# Tuning a nanobody against an MSMEG_0570 family protein

The target was an MSMEG_0570 family nitrogen starvation response protein from Cytophagales, or possibly one domain of it. The binder was a 124-residue nanobody.

Target sequence: MPETYVHIQWPDGRDETIYSPSSVIRTYFEPGTELNLPDFEQRCATALQHASRRVRETYGYECTAAMAEKHRMAAAIQAIRRTHPGPDESTVRILTIH

Starting nanobody: QVQLVESGGSLVQPGGSLRLSCAASGRTISDLVIGWFRQAPGKEREFVAAIIVRFGITNYADSAKGRFTLSRDNTKNTVYLQMNSLKPDDTAVYYCAAAEEDIDDYSESEFKYWGQGTQVTVSS

Co-folded model of the target and the binder:
């Protein structure tokens, strides 16, 4: 299945796009929902790991783009944790999935 | 091959609660997506909620958010749908369905295995 993009809004109001090389990420998020930061963290990491496995199982090579995106998102989450008051109760809004 | 049997459907008053069960056999649920769909008379069957069992990750339709909660018991090979604050609009036959983890969305067509349904009626 084709590449998928998940558009989100961070707790500080910035918009961002998560890239996935596999559409399996669609089952981890629902447009119009808000997730607290720990729930978003689990879903995001799990979804990108799943996308990487899907590419490996389908094409026989390790997908570095999915794992790079997983690391990028982990860093972004840590940045929110350092700067946002009450970060674990703050929310990430899922805007659209294309 | 997976067989699914729903149970727990009943008549309940508005504002009441009900827990539905989806017992699976043939395969462990641990590598499946288990979904609940419902169909009211004269309407198309609609998505209610799903759980990616391996990780416990849940998604809910707008009509279910905040009122319904999925859970799993891997030792009983069973998924539960806890339904609270029930409304007459929740009246429907509720179906349990199973899919492989490599689905693209929660449309009916992604789910290969279906139970027979259990009736939920919310009426005063």
């Amino acid at each position: 299945m084709p590449e998928t993009y998940v558009h989100i809004q961070w707790p500080d109001g910035r918009d961002e796009t998560i890239y996935s090389p596999s559409s399996v990420i669609r089952t981890y998020f629902e447009p119009g929902t808000e997730l607290n930061l720990p729930d978003f963290e689990q879903r995001c990491a799990t979804a990108l790991q799943h996308a990487s496995r899907r590419v490996r199982e389908t094409y026989g090579y390790e997908c570095t783009a999915a794992m790079a995106e997983k690391h990028r998102m982990a860093a972004a989450i840590q940045a929110i944790r350092r700067t946002h008051p009450g970060p674990d109760e703050s929310t990430v809004r899922i805007l659209t999935i294309h | 091959q997976v067989q699914l049997v729903e149970s727990g459907g009943s008549l309940v008053q508005p504002g009441g609660s009900l827990r539905l069960s989806c017992a699976a056999s043939g395969r462990t649920i641990s590598d499946l997506v288990i979904g609940w769909f419902r169909q009211a008379p004269g309407k198309e069957r609609e998505f209610v909620a799903a759980i990616i069992v391996r990780f416990g990750i849940t998604n809910y339709a707008d009509s279910a958010k905040g009122r319904f909660t999925l859970s799993r018991d891997n030792t009983k090979n069973t998924v539960y749908l806890q339904m609270n604050s029930l409304k007459p609009d929740d009246t429907a036959v509720y179906y349990c369905a199973a899919a492989e983890e490599d689905i693209d969305d929660y449309s009916e067509s992604e789910f290969k295995y279906w139970g027979q349904g259990t009736q939920v009626t919310v009426s005063s």

All structures and binding outcomes here were computed, not measured. Numbering runs sequentially along each chain rather than following an antibody scheme.

The starting design sat on a mostly helical surface. In CDR2, Ile52 rested against target Thr27 and Tyr28, Phe55 against Thr46, and Ile57 against Tyr28 and Arg43. Asn59 and the backbone of Thr58 hydrogen-bonded to target Arg43, and Asn59 also bonded to the Thr27 backbone. In CDR3, Ile103 and Tyr106 met target Thr27, Asp102 lay by His50 and Arg54, and Asp104 reached Met1 and Ser23.

Each variant was built from, and compared with, the best design so far: the incumbent.

## 1. Tyr106→Ser

Tyr106→Ser, in CDR3, was predicted to diminish binding sharply. The tyrosine had leaned on target Thr27 and hydrogen-bonded to its backbone, whereas the variant could not be placed reliably on the target. Serine keeps a hydroxyl but probably lacks the reach and surface to do either job. The starting design remained the incumbent.

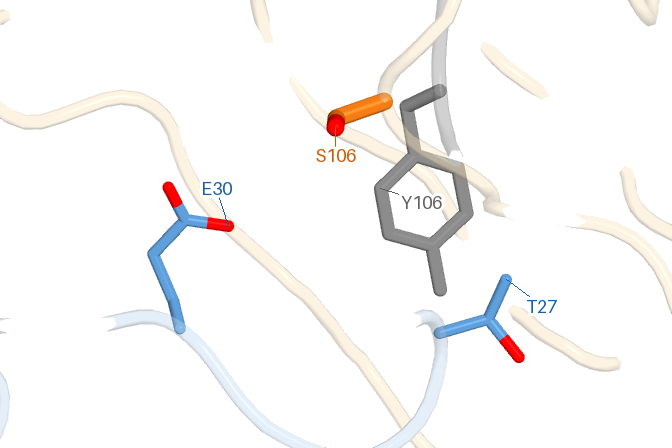
Tyr106→Ser overlaid on the earlier pose near target Thr27 and Glu30, with the old side chain gray, the new one orange and target residues blue. Each close-up shows one of several predicted models, with close polar atoms joined by dashes; the text follows the consensus of the predictions, so the two can differ.

## 2. Tyr106→Arg

The Tyr106→Arg variant badly underperformed in silico and was dropped. No dependable pose emerged. Arginine is long and can donate hydrogen bonds, but a flexible, charged chain may be a poor substitute for a rigid ring against target Thr27.

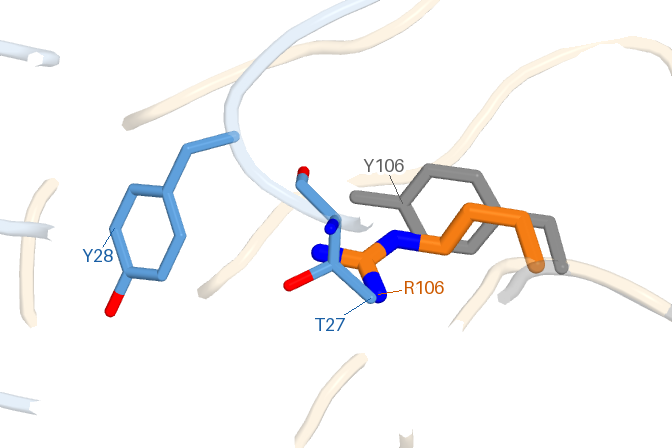
Tyr106→Arg overlaid on the earlier pose, with target Thr27 and Tyr28.

## 3. Tyr106→Asn

Tyr106→Asn was predicted to impair binding, though less severely than serine or arginine, and was not kept. An amide could in principle bond to the target's Thr27 backbone, but it offers little packing surface. With the pose uncertain, the contacts could not explain the milder loss.

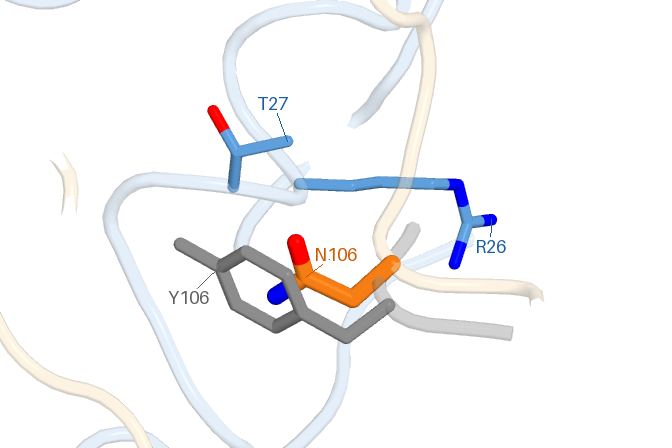
Tyr106→Asn beside target Arg26 and Thr27.

## 4. Tyr106→Thr

With Tyr106→Thr, predicted binding fell steeply, so the incumbent stood. The variant's placement was again unreliable. Threonine has one more methyl group than serine, apparently far too little to replace the ring on target Thr27.

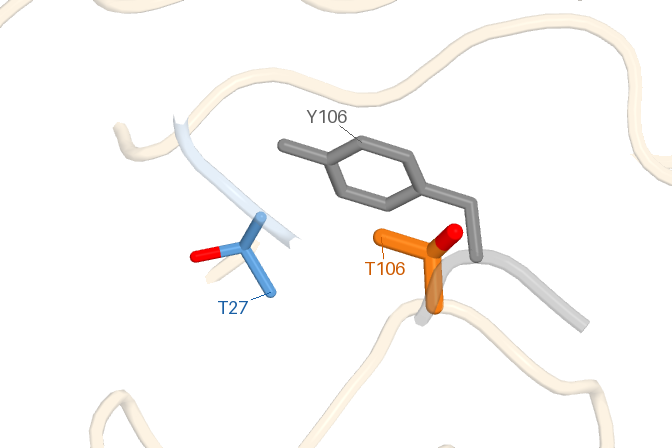
Tyr106→Thr beside target Thr27.

## 5. Phe55→Gln

Phe55→Gln, in CDR2, underperformed in silico and was discarded. Phenylalanine had rested on target Thr46, on a helix, while the glutamine variant found no convincing pose. A flexible polar amide presumably covers that surface less well than a flat hydrophobic ring.

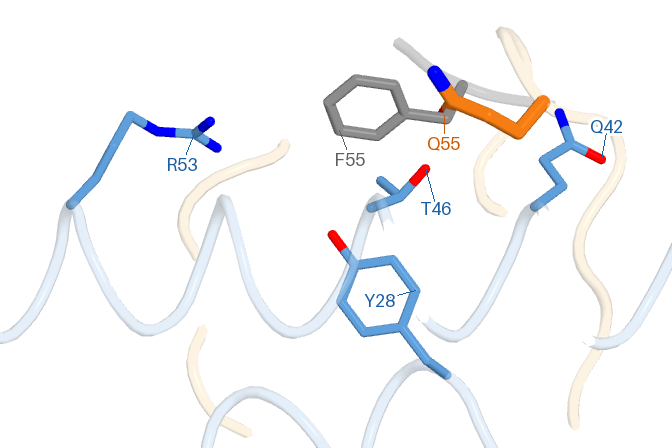
Phe55→Gln with target Tyr28, Gln42, Thr46 and Arg53.

## 6. Ile57→Tyr

The CDR2 mutation Ile57→Tyr was predicted to impair binding heavily and went no further. Isoleucine had nestled against target Tyr28 and Arg43, and the variant's position was uncertain. Tyrosine can stack with both kinds of residue, but this spot may be shaped for a compact, branched side chain.

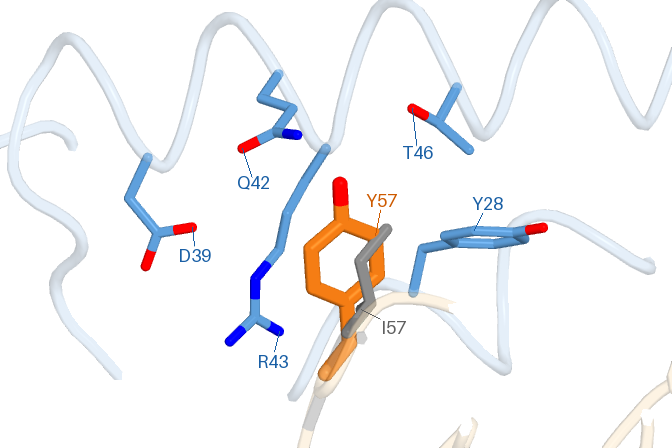
Ile57→Tyr with target Tyr28, Asp39, Gln42, Arg43 and Thr46.

## 7. Ile103→Tyr

Ile103→Tyr, in CDR3, greatly underperformed the incumbent in silico and was rejected. The isoleucine had lain against target Thr27, and no trustworthy complex was obtained without it. Its branched hydrocarbon may fit the threonine, or support the loop, in a way that a long ring cannot.

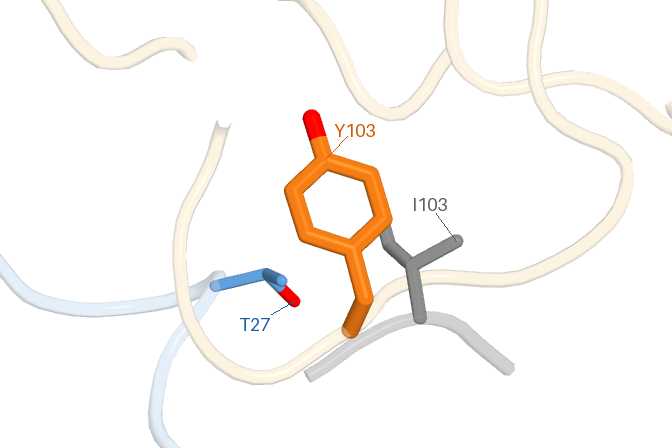
Ile103→Tyr overlaid on the earlier pose, with target Thr27.

## 8. Phe55→Val/Asp102→Gly

Phe55→Val/Asp102→Gly was predicted to improve binding and became the incumbent. In CDR2, Val55 met target Gln42, where phenylalanine had met Thr46. In CDR3, Asp102 had hydrogen-bonded to target His50 and pressed against Arg54, but had also sat close to the like-charged Glu57. Gly102 only grazed target Val24, Tyr28, His50 and Arg54.

Glycine may have relieved the repulsion and let the loop settle differently, although this variant could not apportion credit between its mutations. In the new pose, binder Glu101 hydrogen-bonded to target His50, and binder Asp104 formed a salt bridge with Arg54.

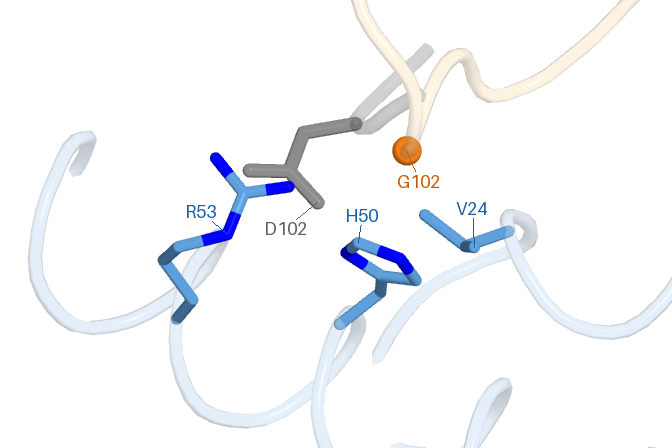
Asp102→Gly with target Val24, His50 and Arg53, the old binder overlaid on the new pose.

## 9. Ile103→Asn

Predicted binding dropped sharply with Ile103→Asn, which was set aside. In the incumbent, this CDR3 isoleucine only brushed target Val24 and Thr27, so direct contacts did not explain the size of the loss or the variant's uncertain pose. Since tyrosine also fared poorly, isoleucine may help hold the loop in shape.

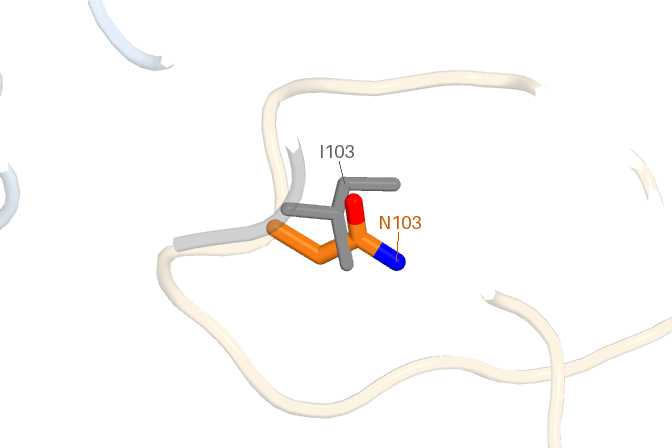
Ile103→Asn overlaid on the earlier pose, with no target residue close enough to be drawn.

## 10. Ile57→Leu/Glu110→Asp

Ile57→Leu/Glu110→Asp underperformed in silico, and neither mutation was carried forward. In CDR2, leucine kept the packing against target Tyr28 and Arg43. In CDR3, Glu110 had lightly touched target Arg54, whereas the shorter aspartate made no lasting contact.

Elsewhere, the backbone of binder Ile103 gained a hydrogen bond to target Thr27, and binder Asp104 gained packing and a hydrogen bond with Ser23. The contacts therefore gave no clear reason for the decline. Altered branching at 57 or lost reach at 110 could each have contributed.

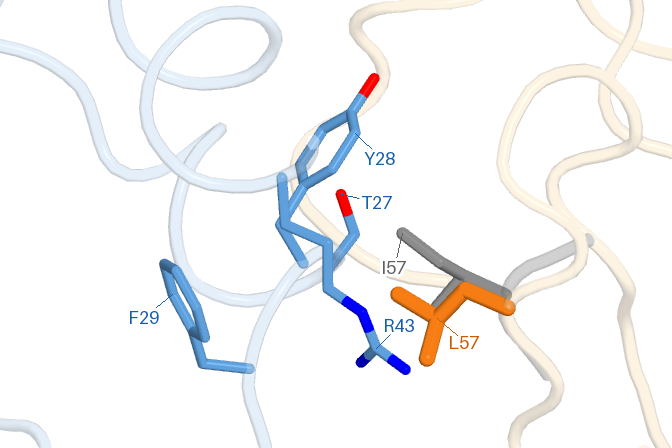
Ile57→Leu with target Thr27, Tyr28, Phe29 and Arg43.

## 11. Tyr106→Asp

Tyr106→Asp was predicted to diminish binding greatly, leaving the incumbent in place. The variant had no reliable pose. Tyr106 had by now lost its hydrogen bond to the target's Thr27 backbone but still lay against that residue. This suggested that the ring itself mattered, and a short carboxylate offers nothing comparable.

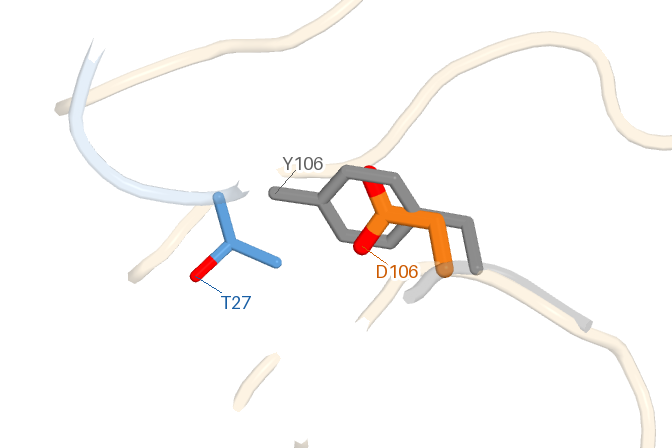
Tyr106→Asp overlaid on the earlier pose, with target Thr27.

## 12. Ile57→Asp/Glu101→Tyr

The pair Ile57→Asp/Glu101→Tyr underperformed by a wide margin in silico and was dropped. It could not be positioned with confidence. Aspartate put a charge where CDR2 had presented hydrocarbon to target Tyr28 and Arg43, while tyrosine removed the CDR3 carboxylate that had hydrogen-bonded to target His50. Either change could have been responsible.

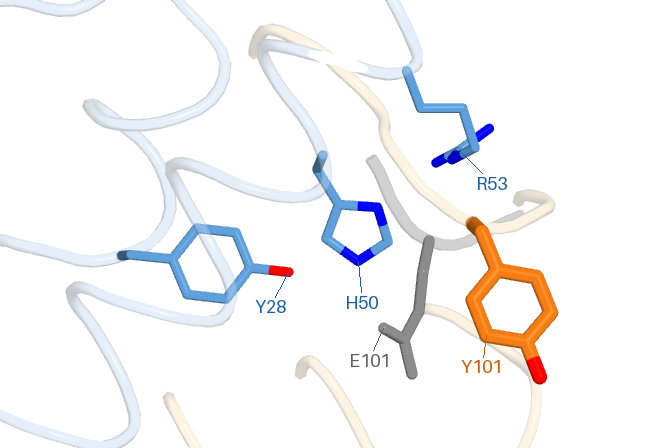
Glu101→Tyr overlaid on the earlier pose, with target Tyr28, His50 and Arg53.

## 13. Ile52→Tyr

Ile52→Tyr, in CDR2, was predicted to impair binding severely and was not retained. Isoleucine had fitted against target Thr27 and Tyr28, near the middle of the interface. The variant lacked a credible pose, perhaps because the larger ring crowded these helical residues.

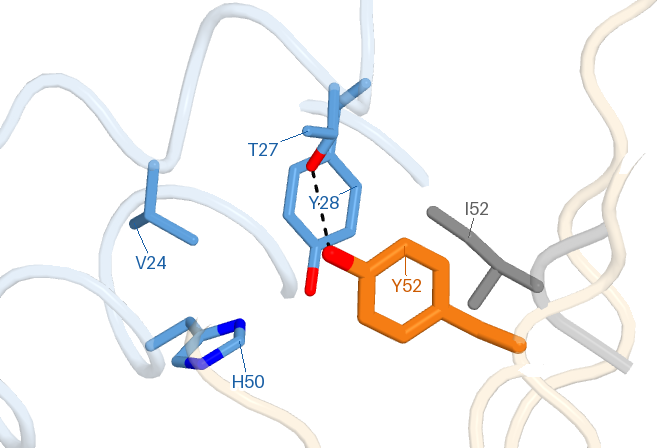
Ile52→Tyr with target Val24, Thr27, Tyr28 and His50.

## 14. Gly102→Met

The Gly102→Met variant strongly underperformed in silico, so glycine stayed. Its faint contacts with target Val24, Tyr28, His50 and Arg54 might have suggested a pocket to fill, yet methionine left the pose unresolved. There may be little room for a long side chain here, or CDR3 may benefit from glycine's backbone freedom.

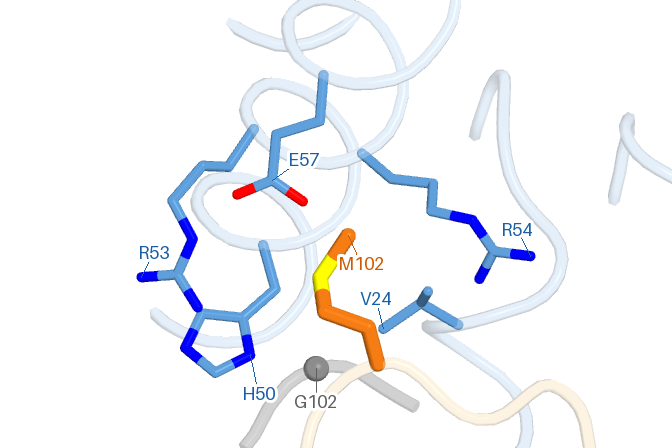
Gly102→Met with target Val24, His50, Arg53, Arg54 and Glu57.

## 15. Asp104→Glu

Asp104→Glu, in CDR3, was predicted to boost binding and became the incumbent. Aspartate had formed a salt bridge with target Arg54 and a hydrogen bond to the Val24 backbone. Glutamate kept the salt bridge, hydrogen-bonded to target Ser22 instead, and lay against Met1, Ser23, Val24 and Arg54. The extra methylene probably let it cover more surface where the target's loops meet its helices, without giving up the charge pair.

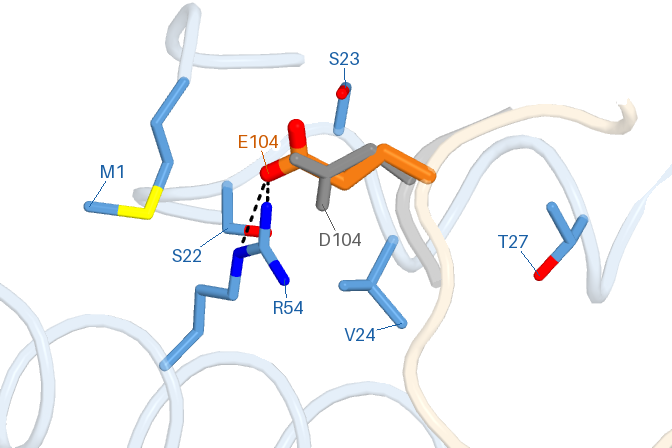
Asp104→Glu with target Met1, Ser22, Ser23, Val24, Thr27 and Arg54.

## 16. Asn59→Phe

Asn59→Phe, in CDR2, was predicted to diminish binding substantially and was discarded. Asn59 no longer made its original hydrogen bonds and only skimmed target Thr27, so lost contacts explained little. The variant's placement was uncertain, and the ring may simply have been too bulky.

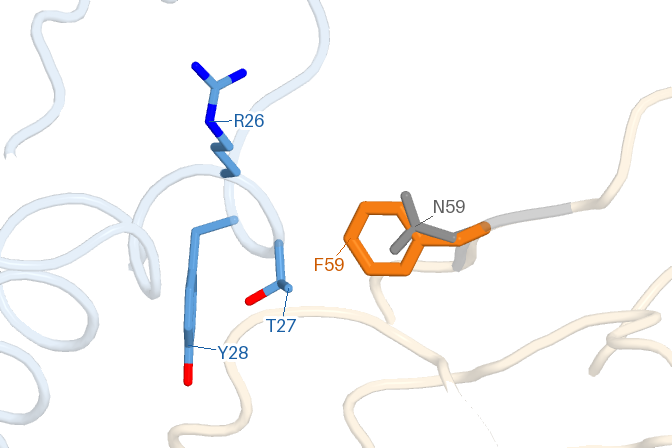
Asn59→Phe overlaid on the earlier pose, with target Arg26, Thr27 and Tyr28.

## 17. Glu101→Phe/Glu104→Tyr

In silico, Glu101→Phe/Glu104→Tyr fell far below the incumbent, which was kept. No dependable pose resulted. Glu101 had touched and hydrogen-bonded to target His50, while Glu104 had supplied the Arg54 salt bridge and the Ser22 hydrogen bond. Replacing both CDR3 acids with rings probably spoiled the match to this polar patch, though their separate effects were unknown.

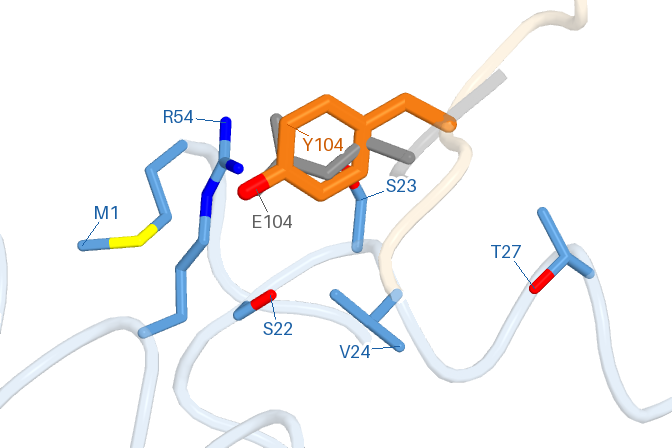
Glu104→Tyr overlaid on the earlier pose, with target Met1, Ser22, Ser23, Val24, Thr27 and Arg54.

## 18. Val55→Phe

Val55→Phe greatly outperformed the incumbent in silico and replaced it. Valine had reached only target Gln42, whereas the restored CDR2 phenylalanine spread across Tyr28, Gln42, Arg43 and Thr46. Binder Glu101 also switched its hydrogen bond from target His50 to Tyr28.

The broad ring seemed to cover this helical surface better than either valine or glutamine. In hindsight, the gain in variant 8 probably came from Asp102→Gly, although that mutation was never tested alone.

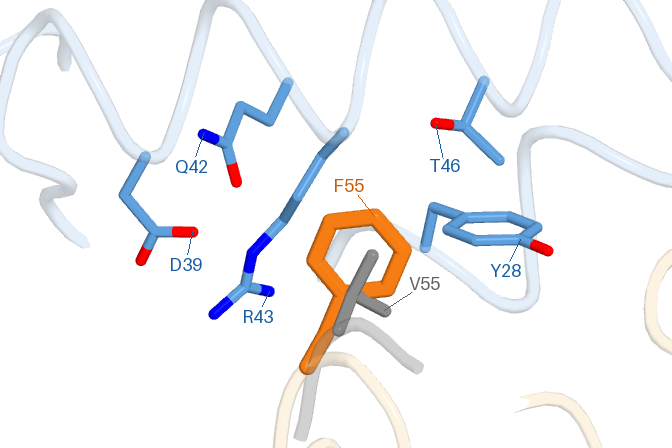
Val55→Phe with target Tyr28, Asp39, Gln42, Arg43 and Thr46.

## The best design and what the target wants

Variant 18 was the best overall. It differed from the start only by Asp102→Gly/Asp104→Glu, yet was predicted to bind far better, with a confidently modelled interface.

Final nanobody: QVQLVESGGSLVQPGGSLRLSCAASGRTISDLVIGWFRQAPGKEREFVAAIIVRFGITNYADSAKGRFTLSRDNTKNTVYLQMNSLKPDDTAVYYCAAAEEGIEDYSESEFKYWGQGTQVTVSS

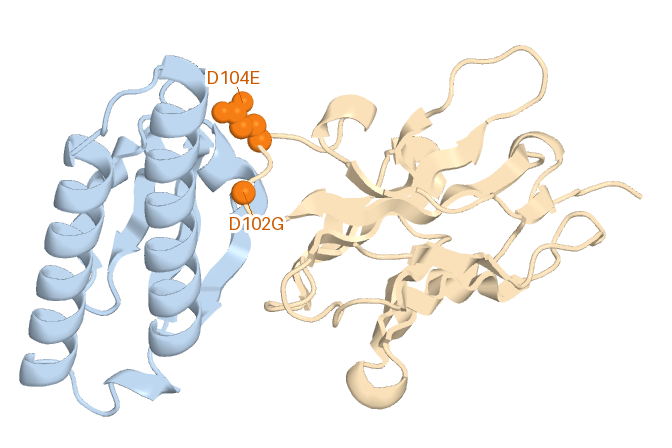
The final complex, with the target pale blue, the binder pale orange and the side chains that differ from the start as orange spheres.

The predictions favored hydrophobic coverage around target Thr27 and Tyr28. That meant compact, branched Ile52 and Ile57, a broad Phe55 ring extending to target Gln42, Arg43 and Thr46, and the Tyr106 ring against Thr27.

On the polar side, they favored long acidic side chains in CDR3. Binder Glu104 formed a salt bridge with target Arg54 while covering Met1, Ser23 and Val24. Glu110 also paired with Arg54, and Glu101 bonded to Tyr28 and rested on His50, though neither of these two was mutated alone. Glycine appeared best suited to binder position 102, and Ile103 and Asn59 were worth keeping despite their sparse contacts.

The predictions argued against tyrosine at binder positions 52, 57 and 103, asparagine at 103, phenylalanine at 59 and methionine at 102. They also disfavored trading the rings at 55 and 106 for small, polar or charged side chains, or replacing Glu101 and Glu104 together with aromatics.